# Reading an antibody interface on FtsZ-localized protein A

One arginine stands out at this site. It sits where a loop of the target runs into a strand, and the starting antibody meets it with both chains, pairing with its charge and leaning on its long side chain. The target is the GST N-terminal domain of FtsZ-localized protein A from Caulobacter vibrioides, and the binder is an antibody Fv.

Target sequence: VERTLHHFPLDPASRQVRLALGEKRLPFVEMQVRYWEMPPEFTSLNPSGMPPVLVETKHQRNLVICETRAILEHIEETETEPP

Starting design: VH: EVQLVESGGGLVQPGGSLRLSCAASGFDFFFYRMNWVRQAPGKGLEWVGEINIKLVLYTTHYAESVKGRFTISRDDSKNSLYLQMNSLKTEDTAVYYCARQNNLIVPGIPNLDNDAPWGQGTTVTVSS VL: DIVMTQTPLSLSVTPGQPASISCKSSQSLQDDDGDNYLNWVLQKPGQSPQRLIYEASNRDSGVPDRFSGSGSGTDFTLKISRVEAEDVGVYYCMQDFSPPTFGQGTKLEIK

In silico complex, binder last:
């Protein structure tokens, strides 16, 4: 599974997801998003228009997870250790 | 109306180069993984390669038969897909199709794009 | 690469009769969620390919319900319950579990 996290470094919600991925030892690539510029590829998939957004690629399919709580719940379901 | 239109095919000698284009319309191009598929005369379909979306850094994959010789790129601002073909061989002679794959999953939202359109193809002939 | 093997490579069918095409993969196309990454593609004479079935059994929009797909893992089948003249062409299975590969194709003709 390949993971790409769309985030902004100073955003607290983005940091929360980065820390959760790090705690689970799940590798990922970071992509900074200038969300204030409203890039269409980001805003079209993300109702809030805000980071973070996690994209997982498996078997040639892209799973897009928006919203911090949904991302964190997904990370916990994918890897239960450490809790 | 979803459309994919390939162009840039032609006659080229072995060792030559060509650049194919695929113009897309009628859908949000930048959300879709795109493919090149070819068909040699009288033969079956052969996948050439793919390019994924910006959200996953435009990663590409190629069939072993074309690795190192072909490069797939895209320009989302022009809704265009490209195939740069270098060091062409006679076995590269084929009709080349671009094709869209439905590969985006958003949890809790049904997949509304349950089709896989193909273009009409552009012919590449590699011969001396 | 995942090798896709189709049988038969050619069918000749009387109109109104059923047809069945088998596709076997060199490894499982089923993911952890039970989804099978197997597609069926038809190329009618003089036309571009068109997908008929995705995820082994789901018909694309506009595909007649006389077409059905089944199977899982490594063994898949496309069935046409009553072949019509418009069904002539070459049928390919294609996997997208890994970088895509196609079967050899099955040519369907009318007797």
């Amino acid at each position: 599974v390949e993971r790409t996290l769309h985030h902004f470094p100073l955003d607290p919600a983005s940091r929360q997801v980065r820390l959760a991925l790090g705690e689970k030892r799940l590798p990922f690539v970071e992509m900074q998003v200038r969300y204030w510029e409203m890039p269409p590829e980001f805003t079209s998939l993300n109702p809030s228009g805000m980071p973070p957004v996690l994209v997982e690629t498996k078997h040639q399919r892209n799973l897009v997870i928006c919203e911090t709580r949904a991302i964190l719940e997904h990370i916990e379901e994918t890897e239960t250790e450490p809790p | 109306e979803v459309q994919l239109v390939e162009s840039g095919g032609g006659l080229v000698q072995p060792g030559g180069s060509l650049r194919l284009s695929c113009a897309a319309s009628g859908f949000d191009f930048f959300f879709y993984r795109m493919n090149w598929v070819r068909q040699a005369p009288g033969k079956g379909l052969e996948w050439v390669g793919e390019i994924n979306i910006k959200l996953v850094l435009y990663t590409t994959h190629y069939a072993e038969s074309v690795k190192g010789r072909f490069t797939i790129s895209r320009d989302d601002s022009k809704n265009s897909l490209y195939l740069q073909m270098n060091s062409l061989k006679t076995e590269d002679t084929a009709v080349y199709y671009c094709a869209r794959q439905n590969n985006l999953i958003v949890p809790g939202i049904p997949n509304l794009d349950n089709d896989a359109p193909w273009g009409q193809g552009t012919t590449v002939t590699v011969s001396s | 690469d995942i090798v896709m093997t189709q049988t038969p490579l050619s069918l000749s069918v009387t109109p109104g009769q059923p047809a069945s095409i088998s596709c076997k993969s060199s490894q499982s196309l089923q993911d952890d969620d039970g989804d099978n990454y197997l597609n069926w593609v038809l190329q009618k004479p003089g036309q571009s390919p068109q997908r008929l079935i995705y995820e082994a059994s789901n018909r694309d929009s506009g595909v007649p319900d006389r077409f059905s797909g089944s199977g899982s893992g490594t063994d898949f089948t496309l069935k046409i319950s009553r072949v019509e003249a418009e069904d002539v062409g070459v049928y390919y299975c294609m996997q997208d579990f890994s970088p895509p590969t196609f079967g050899q194709g099955t040519k369907l003709e009318i007797k």

Every structure here, and every verdict on whether a swap strengthens, weakens or preserves binding, is computed rather than measured. Numbering is sequential along each chain. Binder residues are marked heavy or light, and unmarked residues belong to the target.

At the outset, CDR-H3 makes backbone hydrogen bonds with Asn62 and Val64, just beyond that arginine, Arg61. CDR-H1 covers the helical stretch from Pro40 to Ser44, CDR-H2 reaches His6, Met31 and Val55, and the light chain faces Lys58, His59 and Arg61. Each mutant is compared with the parent sequence, meaning the best design so far.

## 1. Heavy V106I, light D31S and light F97Y

Swap in heavy V106I, light D31S and light F97Y, and the mutant is predicted to bind much like the parent sequence. The larger heavy Ile106 rests on Val64, which valine only grazes. Light Ser31 stays at the fringe of His59, and light Tyr97 holds that histidine as phenylalanine does. Gains elsewhere come with losses, and no swap is kept.

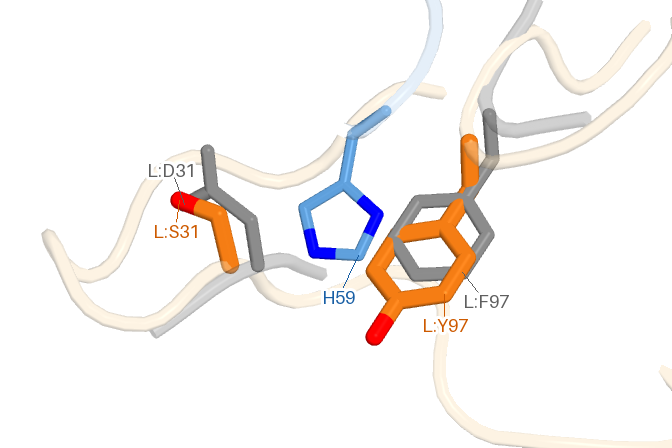
Light F97Y and light D31S beside target His59, with old side chains in gray, new ones in orange and target residues in blue. Here and below, any dashes link polar atoms that lie close in one sampled model; the text goes by what most predictions agree on, which may be fewer bonds.

## 2. Heavy K54W, heavy V106M and light F97S

Heavy K54W, heavy V106M and light F97S together seem not to matter for predicted binding. Heavy Trp54 gives up a salt bridge to Glu41 and spreads over His6, Met31, Met38 and Pro39. Heavy Met106 reaches Leu45 and Val64, while light Ser97 hydrogen-bonds to His59 but has no ring to lay against it. These trades may cancel, and the parent sequence stands.

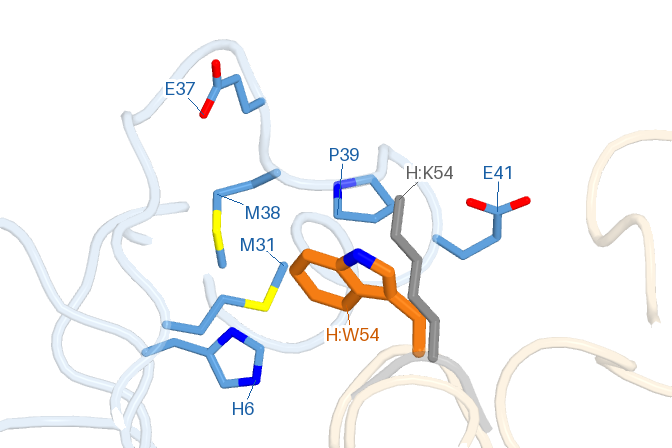
Heavy K54W among target His6, Met31, Glu37, Met38, Pro39 and Glu41.

## 3. Heavy F31L

With heavy F31L, the modelled interface is better than that of the parent sequence. At this CDR-H1 position phenylalanine touches Ser44 and Leu45, whereas leucine keeps only Leu45. A smaller side chain may sit more easily at the end of the helix, although no new contact explains the gain. The swap is carried forward.

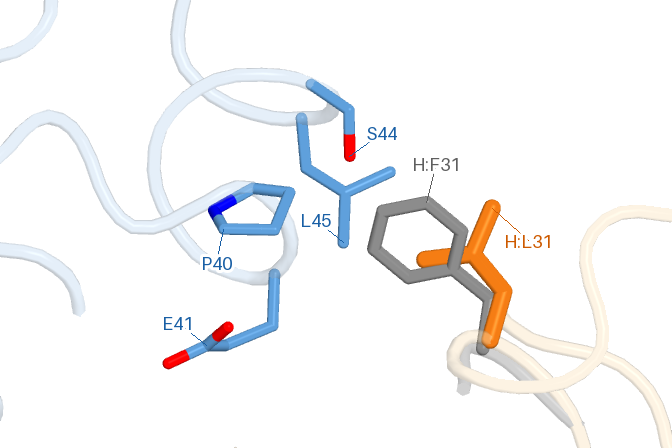
Heavy F31L with target Pro40, Glu41, Ser44 and Leu45.

## 4. Heavy F30Y and light F97Y

After heavy F30Y and light F97Y, predicted affinity is essentially unchanged. Each swap adds a hydroxyl to a ring without changing its partners: Pro40, Glu41 and Ser44 for heavy Tyr30, and His59 for light Tyr97. Neither is kept.

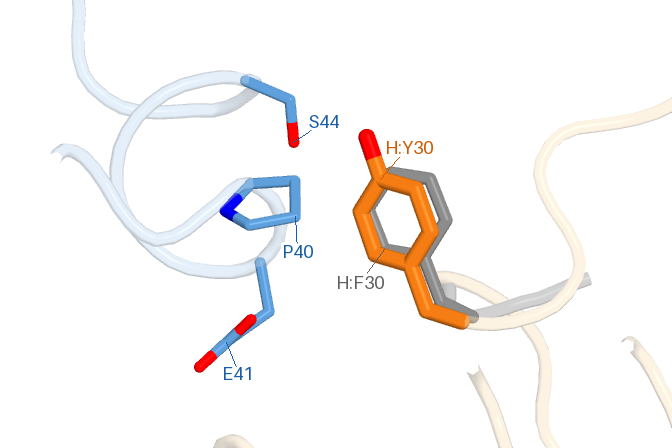
Heavy F30Y beside target Pro40, Glu41 and Ser44.

## 5. Heavy L31N and light F97Y

When it comes to heavy L31N with light F97Y, computed binding stays about where it was. Asparagine is close to leucine in size but polar, and heavy Asn31 keeps the Leu45 contact while hydrogen-bonding to Ser44. Light Tyr97 again preserves the hold on His59. The new bond may only repay the cost of taking the amide out of water. The parent sequence remains.

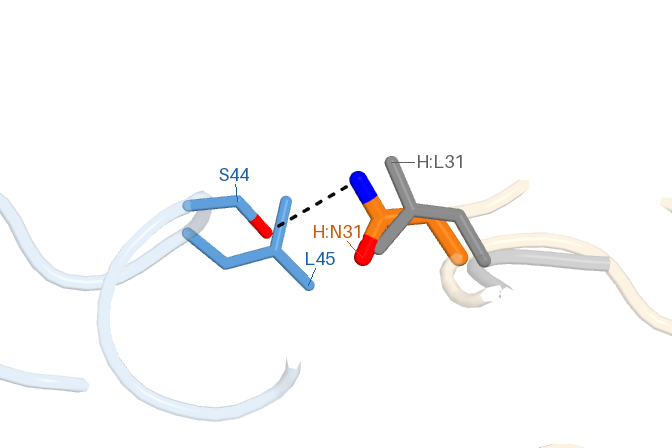
Heavy L31N next to target Ser44 and Leu45.

## 6. Heavy L31N

Swap in heavy L31N alone, and the mutant is expected to bind about as well as the parent sequence. Heavy Asn31 still lies against Leu45, this time without the Ser44 bond. That bond therefore looks marginal, and the position appears to accept a modest side chain whether polar or hydrophobic. Leucine stays.

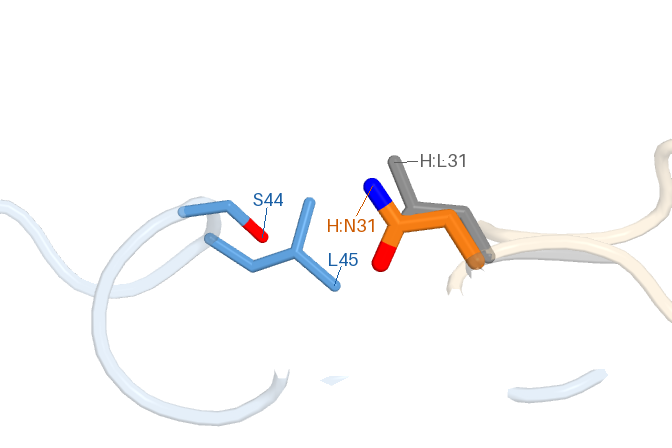
Heavy L31N with target Ser44 and Leu45.

## 7. Heavy F30Y and light D31S

Heavy F30Y with light D31S seems to help predicted binding slightly. Heavy Tyr30 covers Pro40 and Glu41 but leaves Ser44, and light Ser31, like the aspartate, only brushes His59. Elsewhere, heavy Glu50 bonds to Gln60 and the backbone of light Asp96 to Arg61, while light Glu55 loses its salt bridge to that arginine. Neither swap can be credited alone, and both go forward.

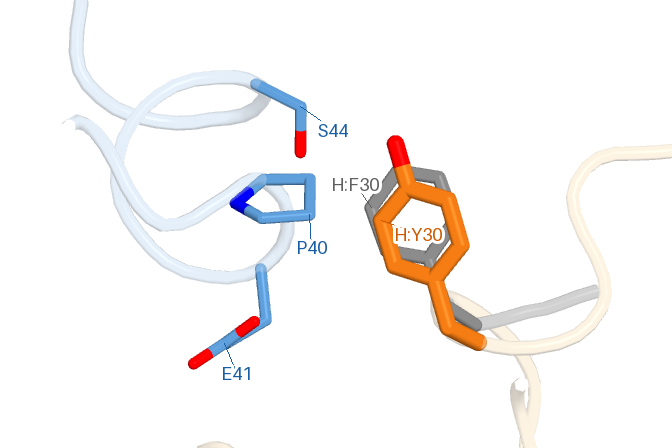
Heavy F30Y against target Pro40, Glu41 and Ser44.

## 8. Heavy L31N, heavy L112I and light F97Y

For heavy L31N, heavy L112I and light F97Y, the modelled interface is slightly better than that of the parent sequence. Heavy Asn31 adds the Ser44 bond to its Leu45 contact, and light Tyr97 keeps His59. Heavy position 112, in CDR-H3, has no lasting target contact before or after. It might influence loop shape, but the parent sequence has changed since mutant 5, so its effect is not isolated. All three swaps are kept.

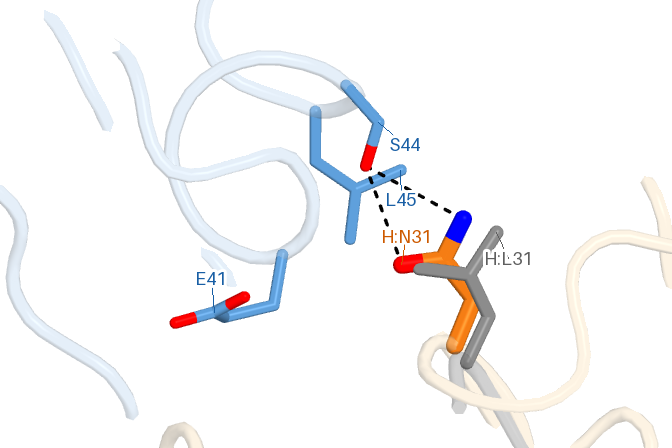
Heavy L31N near target Glu41, Ser44 and Leu45.

## 9. Heavy V106I

After heavy V106I, predicted affinity is about the same. Valine at this CDR-H3 position skims Leu45 and Val64, and isoleucine's extra carbon brings firmer contact with Leu45. A little more hydrophobic surface here apparently adds little, and the swap is set aside.

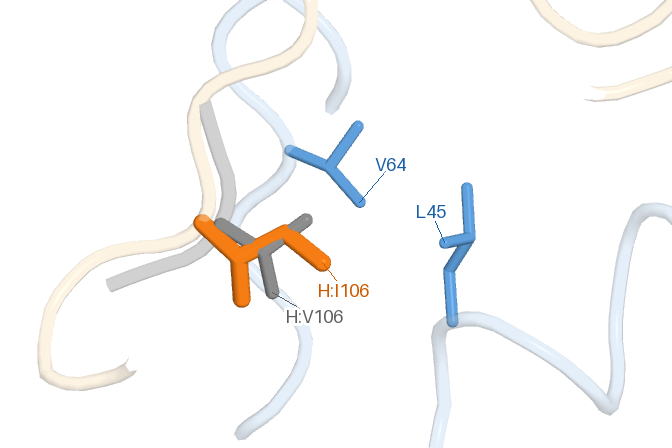
Heavy V106I beside target Leu45 and Val64.

## 10. Heavy I53L and heavy V106I

With heavy I53L and heavy V106I, computed binding holds roughly steady. Heavy position 53 hardly reaches Asn62 with either isomer, and heavy Ile106 only skims Leu45 and Val64, as valine does. Conservative swaps at such loose contacts probably have little to act on. Neither is retained.

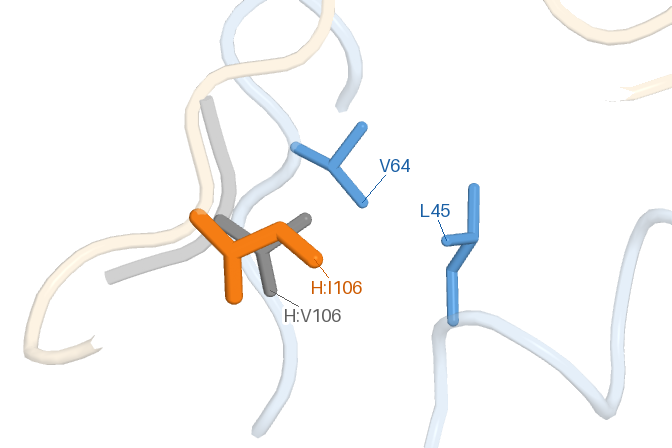
Heavy V106I with target Leu45 and Val64.

## 11. Heavy N52R

Swap in heavy N52R, and the mutant is predicted to be a weaker binder. Heavy Asn52, in CDR-H2, hydrogen-bonds to Asn62, but the much longer arginine bonds to the His59 backbone instead. Heavy Glu50 also loses its bond to Gln60. The likely lesson is that a hydrogen bond elsewhere cannot replace a well-placed short amide, so asparagine stays.

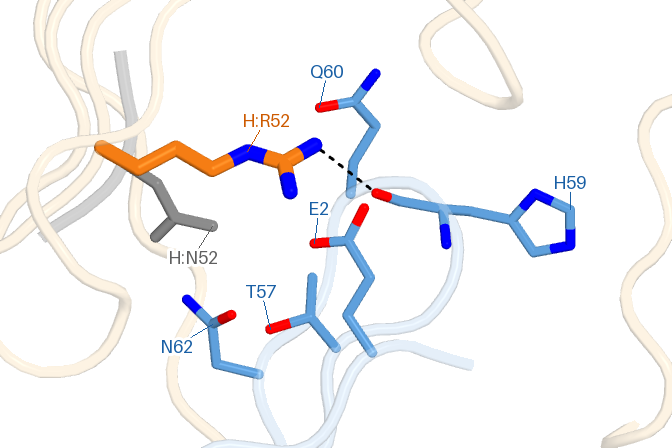
Heavy N52R among target Glu2, Thr57, His59, Gln60 and Asn62.

## 12. Heavy Y30F, heavy A116S and light S31D

Heavy Y30F, heavy A116S and light S31D together seem to hurt predicted binding. Heavy Phe30 keeps tyrosine's helix contacts, and heavy position 116 has no stable contact either way. Light Asp31 gains a salt bridge to Lys58, as does light Asp33, yet heavy Ile105 slips off Arg61 and heavy Pro107 moves from Leu63 to Val64. The added charge pairs may not compensate for disturbed CDR-H3 packing. The mutant is dropped.

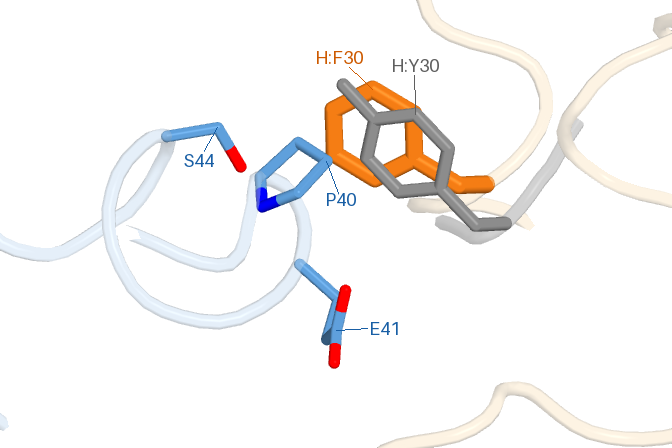
Heavy Y30F beside target Pro40, Glu41 and Ser44.

## 13. Heavy Y30F

For heavy Y30F alone, the modelled interface is about equal to that of the parent sequence. Either ring covers Pro40, Glu41 and Ser44, so the hydroxyl looks dispensable. The loss in mutant 12 therefore probably involves light S31D, heavy A116S or the combination. Tyrosine remains.

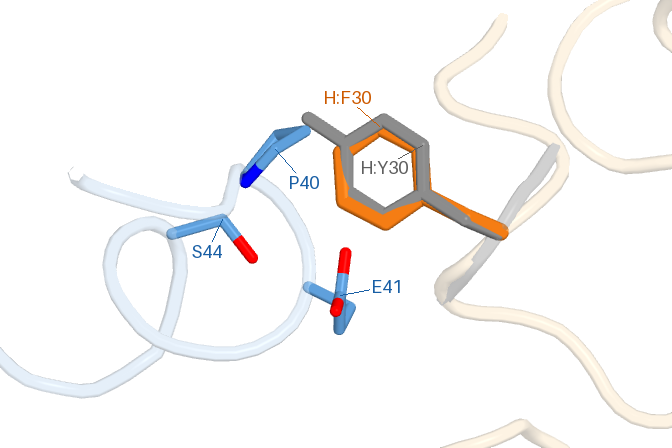
Heavy Y30F with target Pro40, Glu41 and Ser44.

## 14. Heavy R33M and heavy V106I

After heavy R33M and heavy V106I, predicted affinity improves. Heavy Arg33, in CDR-H1, lies against Gln60 and bonds to its backbone, whereas methionine scarcely reaches it. Heavy Ile106 stays loosely beside Leu45 and Val64, and heavy Asn103 gains contact with Gln60.

Heavy V106I alone is neutral on this same parent sequence, which points to heavy R33M, alone or in partnership. Perhaps partly burying a positive charge near Arg61 costs more than its hydrogen bond returns. Both swaps go forward.

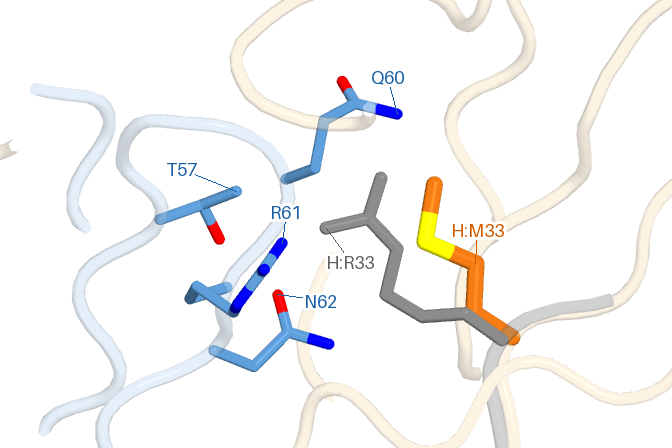
Heavy R33M near target Thr57, Gln60, Arg61 and Asn62.

## 15. Heavy V56Y and heavy N103W

When it comes to heavy V56Y with heavy N103W, computed binding gets far worse. In the parent sequence, heavy Val56 sits against Val55, while heavy Asn103 nestles by Gln60 and Arg61 and pairs backbones with Asn62. The mutant cannot be placed reliably on the target, so its contacts are unknown. Large rings may overcrowd these spots, but either swap could be responsible. Both are discarded.

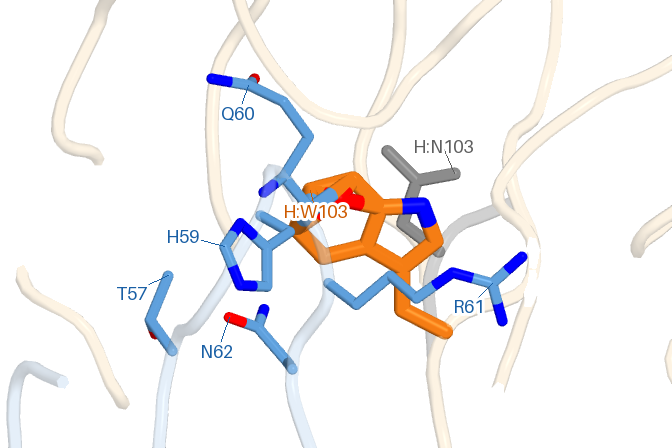
Heavy N103W with target Thr57, His59, Gln60, Arg61 and Asn62.

## 16. Heavy Y30L, heavy N103Q and light D96Q

Swap in heavy Y30L, heavy N103Q and light D96Q, and the mutant is expected to bind much like the parent sequence. Heavy Leu30 retains only Glu41 on the helix, and heavy Gln103 loses the backbone pairing with Asn62. Light Gln96 exchanges aspartate's bonds to Arg61 for contacts with His59 and Gln60. Heavy Met33 settles onto Gln60 and Asn62, but the contacts do not fully explain why the losses are tolerated. Nothing is kept.

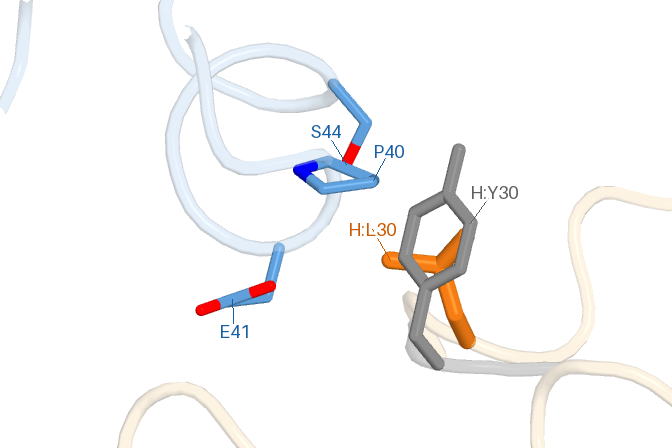
Heavy Y30L beside target Pro40, Glu41 and Ser44.

## 17. Heavy Y30I

Heavy Y30I seems to help predicted binding. Isoleucine keeps Pro40 and Glu41 and lets go of Ser44, with no contact gained elsewhere. Its compact side chain, branched next to the backbone, may fit the start of the helix with less loss of freedom than a ring. Leucine appears only alongside other swaps, so the two isomers cannot be cleanly compared. The swap is carried forward.

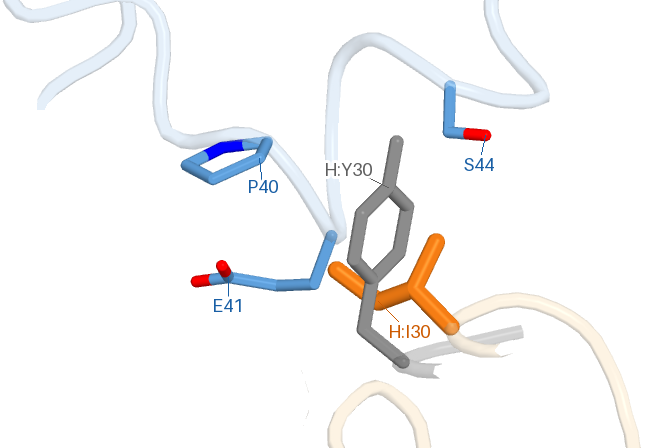
Heavy Y30I against target Pro40, Glu41 and Ser44.

## 18. Heavy N52L

With heavy N52L, the modelled interface is far worse than that of the parent sequence. Leucine resembles asparagine in size, but its side chain cannot hydrogen-bond to Asn62 and finds no lasting partner. Heavy Ile105 and light Asp96 also lose contacts with Arg61. Together with heavy N52R, this suggests that the position needs both polarity and short reach. Asparagine stays.

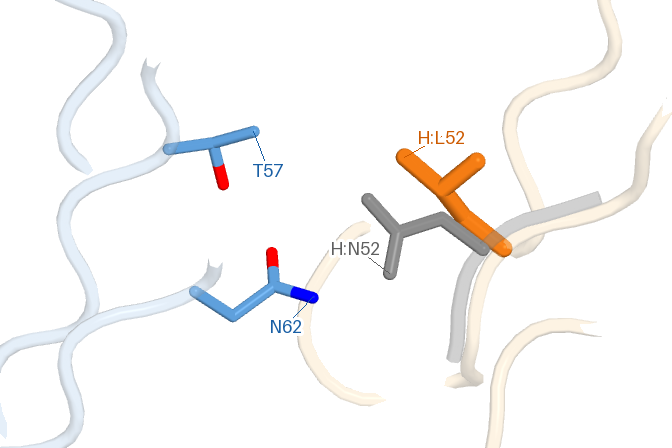
Heavy N52L next to target Thr57 and Asn62.

## What this target wants from a binder

The best design overall is mutant 17: VH: EVQLVESGGGLVQPGGSLRLSCAASGFDFINYMMNWVRQAPGKGLEWVGEINIKLVLYTTHYAESVKGRFTISRDDSKNSLYLQMNSLKTEDTAVYYCARQNNLIIPGIPNIDNDAPWGQGTTVTVSS VL: DIVMTQTPLSLSVTPGQPASISCKSSQSLQSDDGDNYLNWVLQKPGQSPQRLIYEASNRDSGVPDRFSGSGSGTDFTLKISRVEAEDVGVYYCMQDYSPPTFGQGTKLEIK

It carries heavy F30I, F31N, R33M, V106I and L112I, with light D31S and F97Y. It is predicted to bind far better than the starting design, and its interface is modelled with confidence.

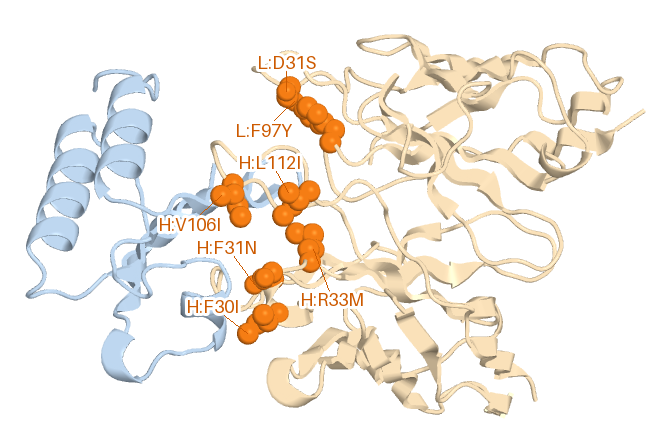
The whole final complex, with the target in pale blue, the binder in pale orange and side chains that differ from the start as orange spheres.

The predictions favor a CDR-H3 that pairs with the target strand at Asn62 and Val64 through the backbones of heavy Asn103 and heavy Ile105. Hydrophobic heavy Leu104, heavy Ile105 and heavy Pro107 cover Leu45 and the run from Leu63 to Ile65. In CDR-H2, aliphatic heavy residues 55 to 57 meet His6, Val55 and Met31, heavy Lys54 pairs with Glu41, and heavy Glu50 bonds to Gln60. The light chain offers acids to the target's bases, light Asp32 to Lys58 and light Asp96 to Arg61, and lays light Tyr37 and light Tyr97 against His59. Many of these roles rest on modelled contacts alone.

Among the positions varied, the clearest preference is for the short amide of heavy Asn52 facing Asn62. Along the helix, the predictions favor isoleucine at heavy 30 and leucine or asparagine at heavy 31 over the rings tried there. They also appear to prefer methionine to arginine at heavy 33.

They disfavor arginine or leucine at heavy 52, and large aromatics at heavy 56 and 103 together. They also warn against chasing contacts for their own sake, since a mutant can gain salt bridges and lose predicted affinity, or shed a contact and improve.